The target was a GSU2403 family nucleotidyltransferase fold protein from Alphaproteobacteria, possibly a single domain of it.

Target sequence: AARMVAPDPRWFALQKLWMAAKPERAPQKQPKDRKQGIALLDAVWVAMRHYPLDEAFYETLPAALKPHFELWEANKPQRG

Starting nanobody, numbered sequentially along the chain: QVKLEESGGGLVQAGRSLRLSCAASEHTFSDYNLGWFRQAPGKERESVAVIAPSSDPTSYADSVKGRFTISRDNAKKTLYLQMNSLKPEDTAVYYCAAKRLFSSRFDSWGQGTQVTVSS

Folding the sequences together gives this model.
Amino acid sequence: AARMVAPDPRWFALQKLWMAAKPERAPQKQPKDRKQGIALLDAVWVAMRHYPLDEAFYETLPAALKPHFELWEANKPQRG
Amino acid sequence: QVKLEESGGGLVQAGRSLRLSCAASEHTFSDYNLGWFRQAPGKERESVAVIAPSSDPTSYADSVKGRFTISRDNAKKTLYLQMNSLKPEDTAVYYCAAKRLFSSRFDSWGQGTQVTVSS
Repeated sequence: AARMVAPDPRWFALQKLWMAAKPERAPQKQPKDRKQGIALLDAVWVAMRHYPLDEAFYETLPAALKPHFELWEANKPQRG
Repeated sequence: QVKLEESGGGLVQAGRSLRLSCAASEHTFSDYNLGWFRQAPGKERESVAVIAPSSDPTSYADSVKGRFTISRDNAKKTLYLQMNSLKPEDTAVYYCAAKRLFSSRFDSWGQGTQVTVSS
């Protein structure tokens, strides 16, 4: 049977944060993209443990996304 | 653990500005997320602003957005907080803090500097 591929929510979230930071992004879209990216990373961190947000994942990121991961990681919620 | 020392606090009238500085002693300064936190009397310490190692991006508490600017100079190993349009509710002890990536929390802290804003 063919292997199903699900979208990686970590990548989607970081791309939203990267897009929100671009100077050419429409001003009314920037706050929504930022909120969506943060909310999704928080949700992955708290509830989706099969998508780790750890050093191994961080090392796979392109240079353009690493600063966004770093800032999120500094502000991440507690998970319990 | 990085050693941190704040300066620039004082007594100022509402509507005026102050600039806080935080000097670090470690050559690895550029590897840290850095932040400013504050604690008003009888309140829990709260995050004010956080800045990534690359100096972009930044985040701010809603109560200070548009008035405060965090910045860092990695060559001078110094973190800054420019505080404009100060209000009496900004009165607090301000702390700089550092966090290595993947640590559980900010765990390197300065001794704090008092900011008092009179009406």

All structures and binding outcomes described here were computed, and none was tested by experiment.

## Design 1: K99R

The first swap was in the binder's CDR3, where K99 formed a salt bridge with target E73 and lay against A74, near the like-charged K76. With K99R, the predicted hold on the target was looser, and the starting design remained the parent, the best design so far. The variant could not be placed reliably on the target. Arginine keeps the charge, so its larger, flatter end group may have been the difficulty.

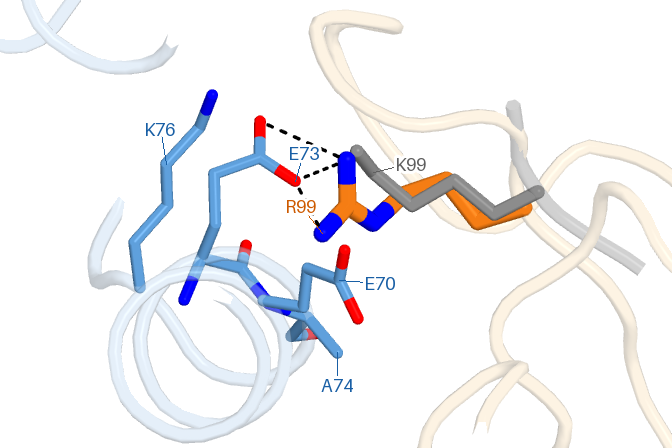
K99R beside target E70, E73, A74 and K76, with the old side chain in gray, the new one in orange and target residues in blue. In every panel, a dashed line is a polar contact in that particular model; the text follows the consensus of the predictions, so the two can differ.

## Design 2: N33I+A52S+P57A+S104P

In CDR1, N33 hydrogen-bonded to the backbone of target E70 and touched A74. In CDR2, A52 grazed target P67, E70 and L71, while P57 rested on P67, H68 and L71. Binder S104 had no consistent partner. Introducing these swaps raised predicted binding, and this design became the parent.

I33 traded the hydrogen bond for packing against target E70 and A74, S52 settled onto P67, A57 kept the proline's partners, and P104 stayed clear. A closer fit along this target helix was plausible, though this comparison could not apportion credit.

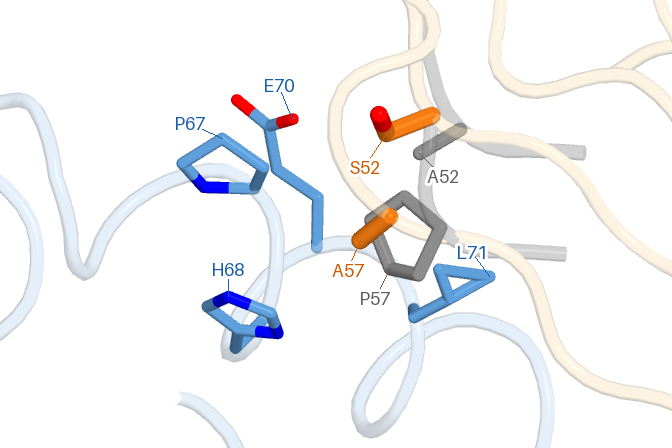
P57A and A52S with target P67, H68, E70 and L71.

## Design 3: I33T+S52A+A57P+T58S

These swaps replaced I33, which lay against target E70 and A74, reverted positions 52 and 57 near target P67, and trimmed binder T58, which grazed L71. The variant was predicted to be impaired and was dropped.

T33 only brushed target A74, A52 made glancing contacts, P57 missed H68, and S58 still grazed L71. Binder L101 also lost target F69. Thinner packing at several points probably contributed.

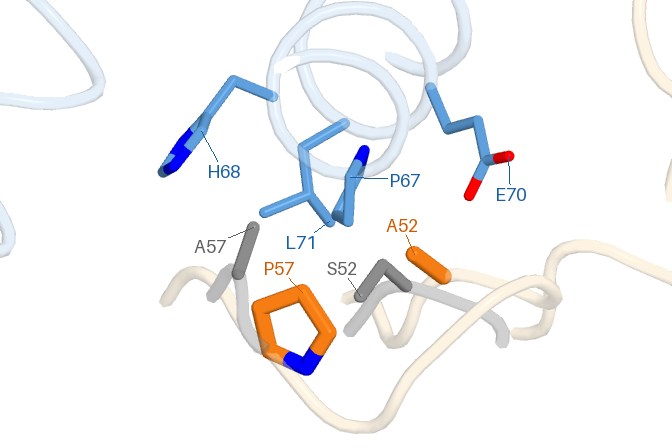
A57P and S52A with target P67, H68, E70 and L71.

## Design 4: S103A

S103 in CDR3 had only marginal contact with target E73. Removing its hydroxyl tightened the predicted hold, and S103A was carried forward. Alanine touched E73 just as lightly, so the contacts did not explain the gain.

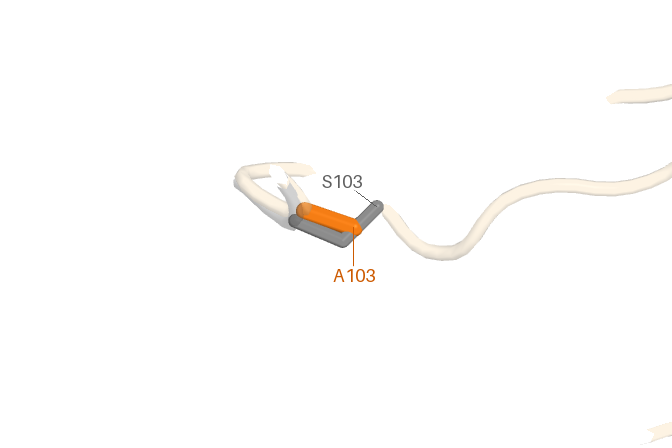
S103A, with no target residue near enough to be drawn.

## Design 5: S54T+D56Y+S59K+L101I

Binder S54 grazed target P67 and D56 rested on it. S59 touched target L71 and hydrogen-bonded to N75, while L101 sat among Y58, F69, E70 and E73. Introducing the four swaps greatly lowered predicted binding, and the parent was kept.

T54 and I101 retained their partners, and Y56 added a hydrogen bond to the backbone of target A64. K59, however, only brushed L71 and N75. Binder S52 gained target L71, while A57 lost H68. The long lysine may have fitted poorly where serine had made a short polar link, but the swaps were not separated.

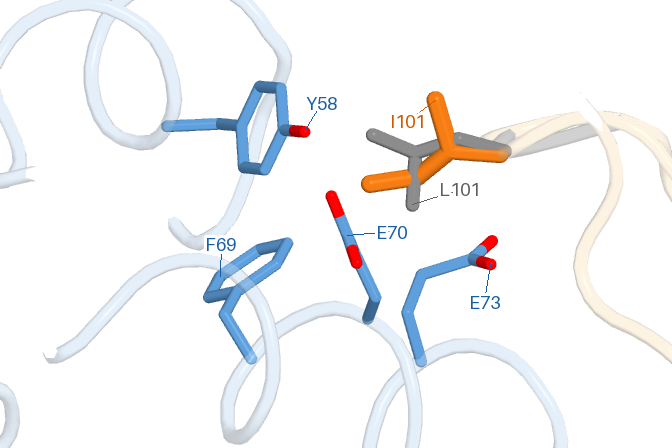
L101I among target Y58, F69, E70 and E73.

## Design 6: I51F+F102Y

I51 in CDR2 skimmed target L71. F102 in CDR3 lay against target D54, E55, Y58, F69 and E73, and its backbone hydrogen-bonded to E73. In the model, the variant was severely impaired, so it was discarded.

F51 had no lasting contact. Y102 kept target E55, Y58 and the backbone bond but lost its other packing. Binder residues 52, 56 and 57 left target P67, while S47, V50 and S52 gained contacts with N75, A74 and E70, respectively. The binder appeared to have shifted, through either the added hydroxyl or the bulk at position 51.

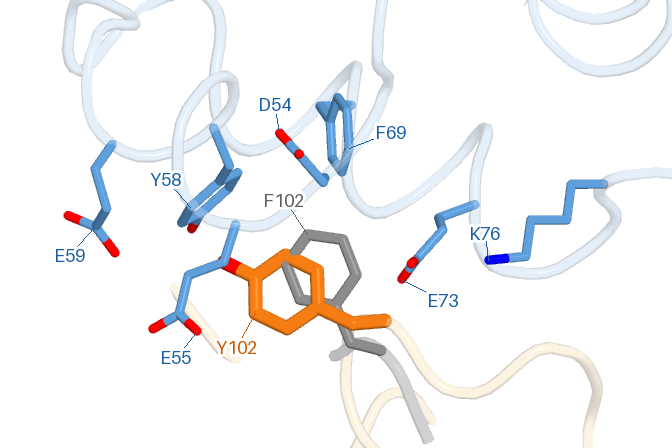
F102Y with target D54, E55, Y58, E59, F69, E73 and K76.

## Design 7: L101I+F102A

Both swaps fell on the CDR3 pair that covered target Y58 and F69. The predicted hold became far looser, and the parent stood. No dependable binding mode emerged. Loss of the phenyl ring was a likely cause, although isoleucine's different branching could also have mattered.

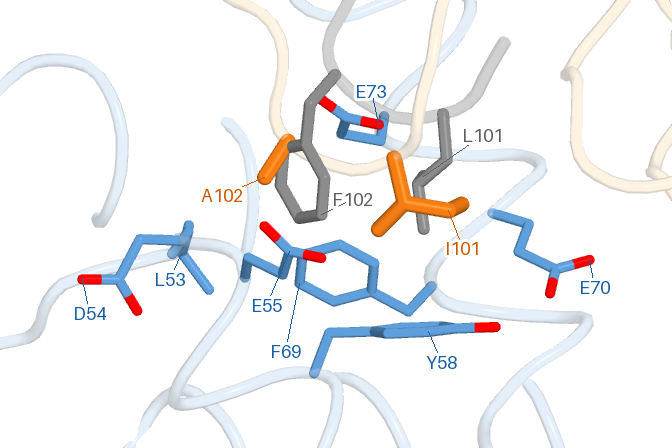
F102A and L101I with target L53, D54, E55, Y58, F69, E70 and E73.

## Design 8: L101G

This swap removed the side chain lying against target Y58, F69, E70 and E73. Introducing it sharply lowered predicted binding, and it was not kept. The complex could not be modelled with confidence. Glycine presumably left the aromatic patch uncovered and made CDR3 more flexible.

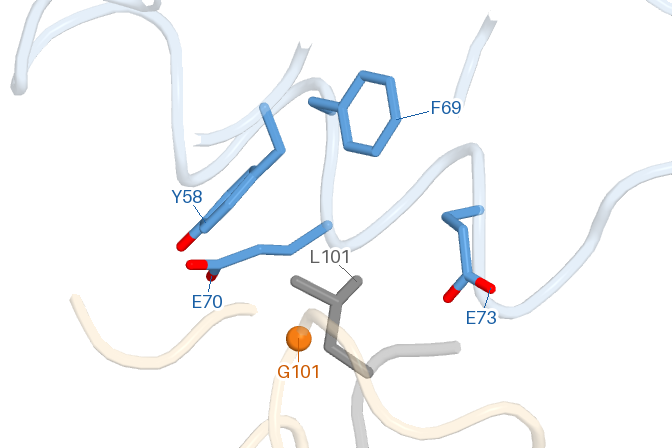
L101G with target Y58, F69, E70 and E73.

## Design 9: V50D+K99E

Binder V50 rested on target L71, and K99 paired with E73 beside A74. The doubly acidic variant was predicted to be badly impaired and was set aside. Its position on the target was unresolved. Both swaps were chemically unfavorable in principle, since one put a charge against a leucine and the other turned a salt bridge into a likely repulsion.

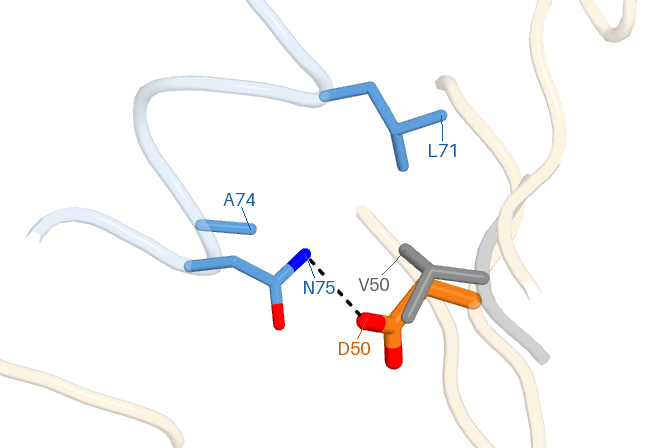
V50D with target L71, A74 and N75.

## Design 10: V50A+A57R+T58V+A103M

V50 and A57 both touched target L71, with A57 also meeting P67 and H68. Binder T58 and A103 grazed target L71 and E73, respectively. The modelled hold was much looser, leaving the parent in place. No trustworthy complex was obtained. Shrinking V50 may have opened a gap while arginine crowded the helix, but neither effect was isolated.

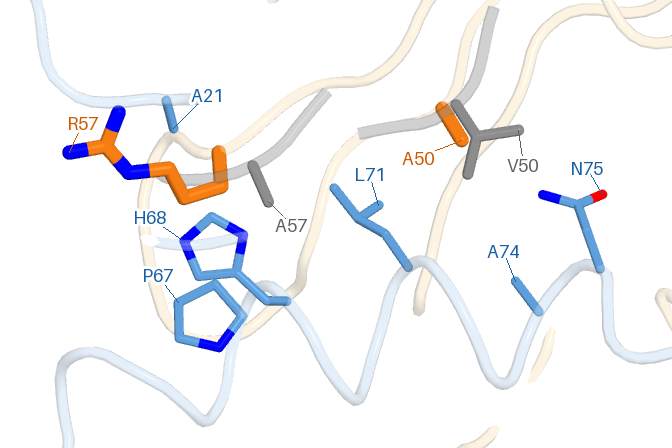
A57R and V50A with target A21, P67, H68, L71, A74 and N75.

## Design 11: I33N

I33, which lay against target E70 and A74, was returned to the original asparagine. This lowered predicted binding, and isoleucine was retained.

N33 regained its hydrogen bond to the E70 backbone and still touched A74. Nonpolar packing thus seemed worth more here, perhaps because burying an amide costs it its bonds to water. The result supported a role for N33I in design 2.

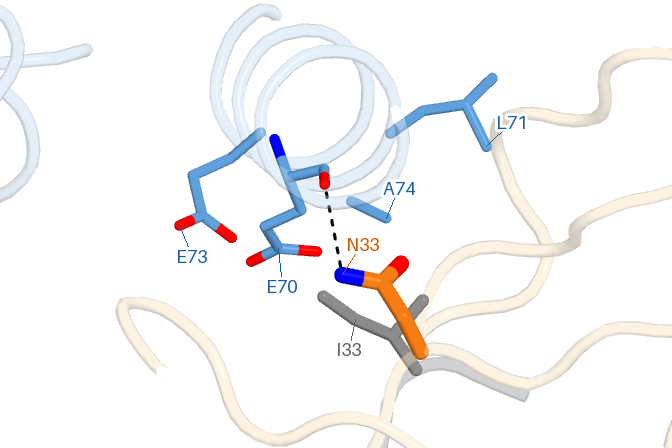
I33N with target E70, L71, E73 and A74.

## Design 12: I33L+P53R+K99I+F102L

Binder I33 and P53 both touched target E70, K99 bridged to E73, and F102 covered the patch around Y58 and F69. The variant was strongly impaired in the prediction and was rejected.

L33 additionally reached target E73, and R53 formed a salt bridge with E70 and hydrogen bonds to E70 and Y58. However, I99 lost contact with the target and L102 lost Y58. Among other shifts, binder A57 left target H68 and S59 left L71. The new interactions apparently could not offset these losses.

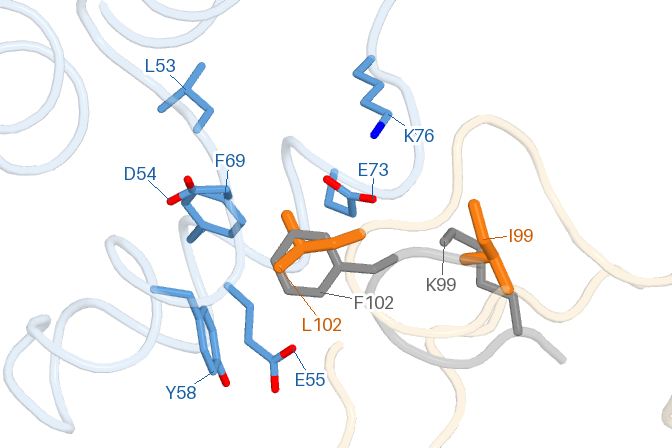
F102L and K99I with target L53, D54, E55, Y58, F69, E73 and K76.

## Design 13: S59I+F106S

S59 touched target L71 and hydrogen-bonded to N75, while F106 in CDR3 lay against A74. The predicted hold loosened greatly, and neither swap was kept.

I59 still met L71 but could not make the hydrogen bond, and S106 no longer reached the target. CDR2 also rearranged: S52 and S54 bonded to target E70 and S55 met P67, while D56 and A57 left P67 and A57 lost H68. Weaker anchoring near target A74 and N75 may have let the binder slide.

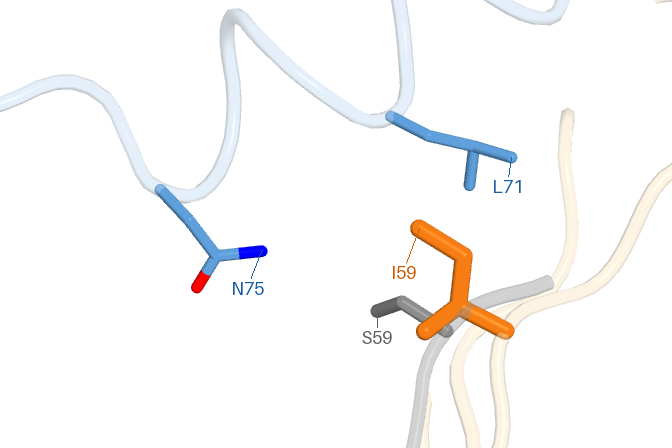
S59I with target L71 and N75.

## Design 14: F102M

This swap replaced only the ring that lay against target D54, E55, Y58, F69 and E73. Introducing methionine lowered predicted binding, so phenylalanine stayed.

M102 kept the backbone hydrogen bond to E73 but lost E55 and Y58, and binder S59 lost target L71. A flexible hydrophobic chain seemed unable to cover the patch as fully as a flat ring.

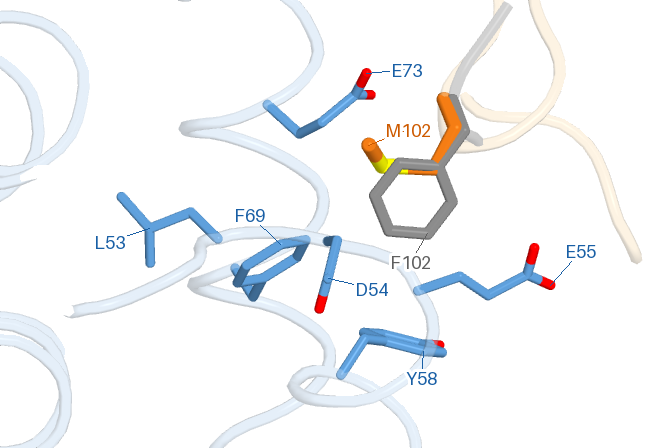
F102M with target L53, D54, E55, Y58, F69 and E73.

## Design 15: S54N+S55G

In CDR2, S54 grazed target P67 and S55 had no consistent partner. Predicted binding improved, and the variant became the parent. N54 still only grazed P67 and G55 stayed clear, so the contacts offered no explanation. Asparagine and glycine often suit tight turns, and the pair may have favored a useful loop shape.

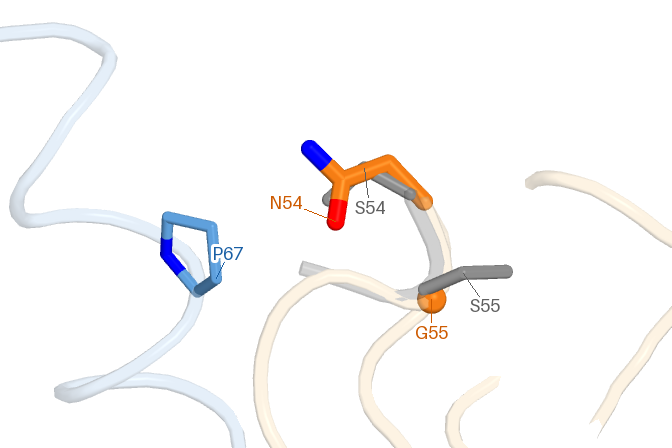
S54N and S55G near target P67.

## Design 16: D31E+P53R+N54S+T58S

D31 in CDR1 lay away from the target, P53 rested on target E70, and binder N54 and T58 grazed P67 and L71, respectively. The predicted hold was about the same, and the parent was retained.

R53 again bridged to target E70 and hydrogen-bonded to E70 and Y58, and S52 gained E70. The other swapped positions showed no change in contacts. Meanwhile, binder A57 lost target H68, and S59 lost both L71 and N75. Gains and losses may have cancelled.

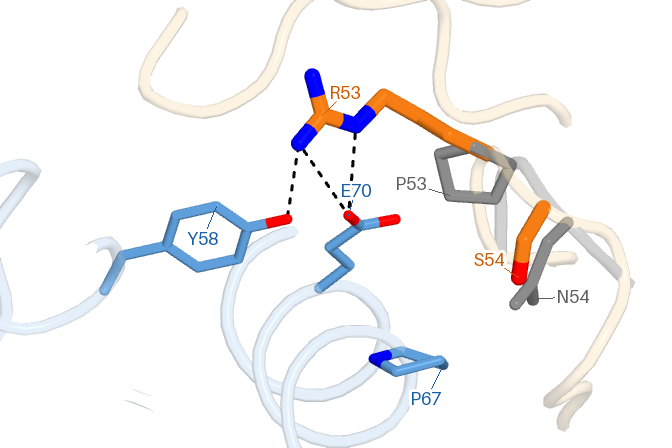
P53R and N54S with target Y58, P67 and E70.

## The final design and the target's preferences

The best design overall was design 15, which carried N33I+A52S+S54N+S55G+P57A+S103A+S104P. Its interface was modelled with confidence, and it was predicted to bind far better than the starting nanobody.

Final sequence: QVKLEESGGGLVQAGRSLRLSCAASEHTFSDYILGWFRQAPGKERESVAVISPNGDATSYADSVKGRFTISRDNAKKTLYLQMNSLKPEDTAVYYCAAKRLFAPRFDSWGQGTQVTVSS

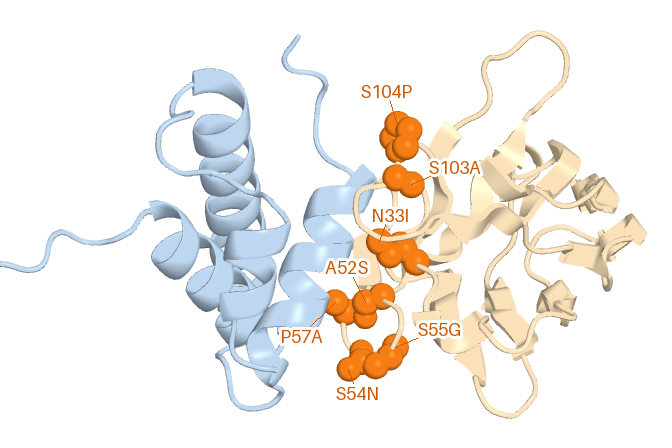
The final complex, with the target in pale blue, the binder in pale orange and side chains that differ from the start as orange spheres.

The predictions favored close, largely nonpolar coverage of the target helix from P67 to N75 and the neighboring patch around Y58. Single swaps gave the clearest evidence. They favored leucine over glycine at binder position 101, phenylalanine over methionine at 102, isoleucine over asparagine at 33, alanine over serine at 103, and lysine over arginine at 99, opposite target E73.

Combined swaps gave more tentative support to binder V50 against target L71, small residues at 52 and 57 near P67, S59 bonded to N75, F106 against A74, and the N54 and G55 pair in CDR2. The predictions argued against stripping the hydrophobic side chains from CDR3 or removing or reversing the charge at 99, and suggested caution with long charged residues at 57 and 59. Added hydrogen bonds and salt bridges brought no predicted gain in designs that also gave up existing packing.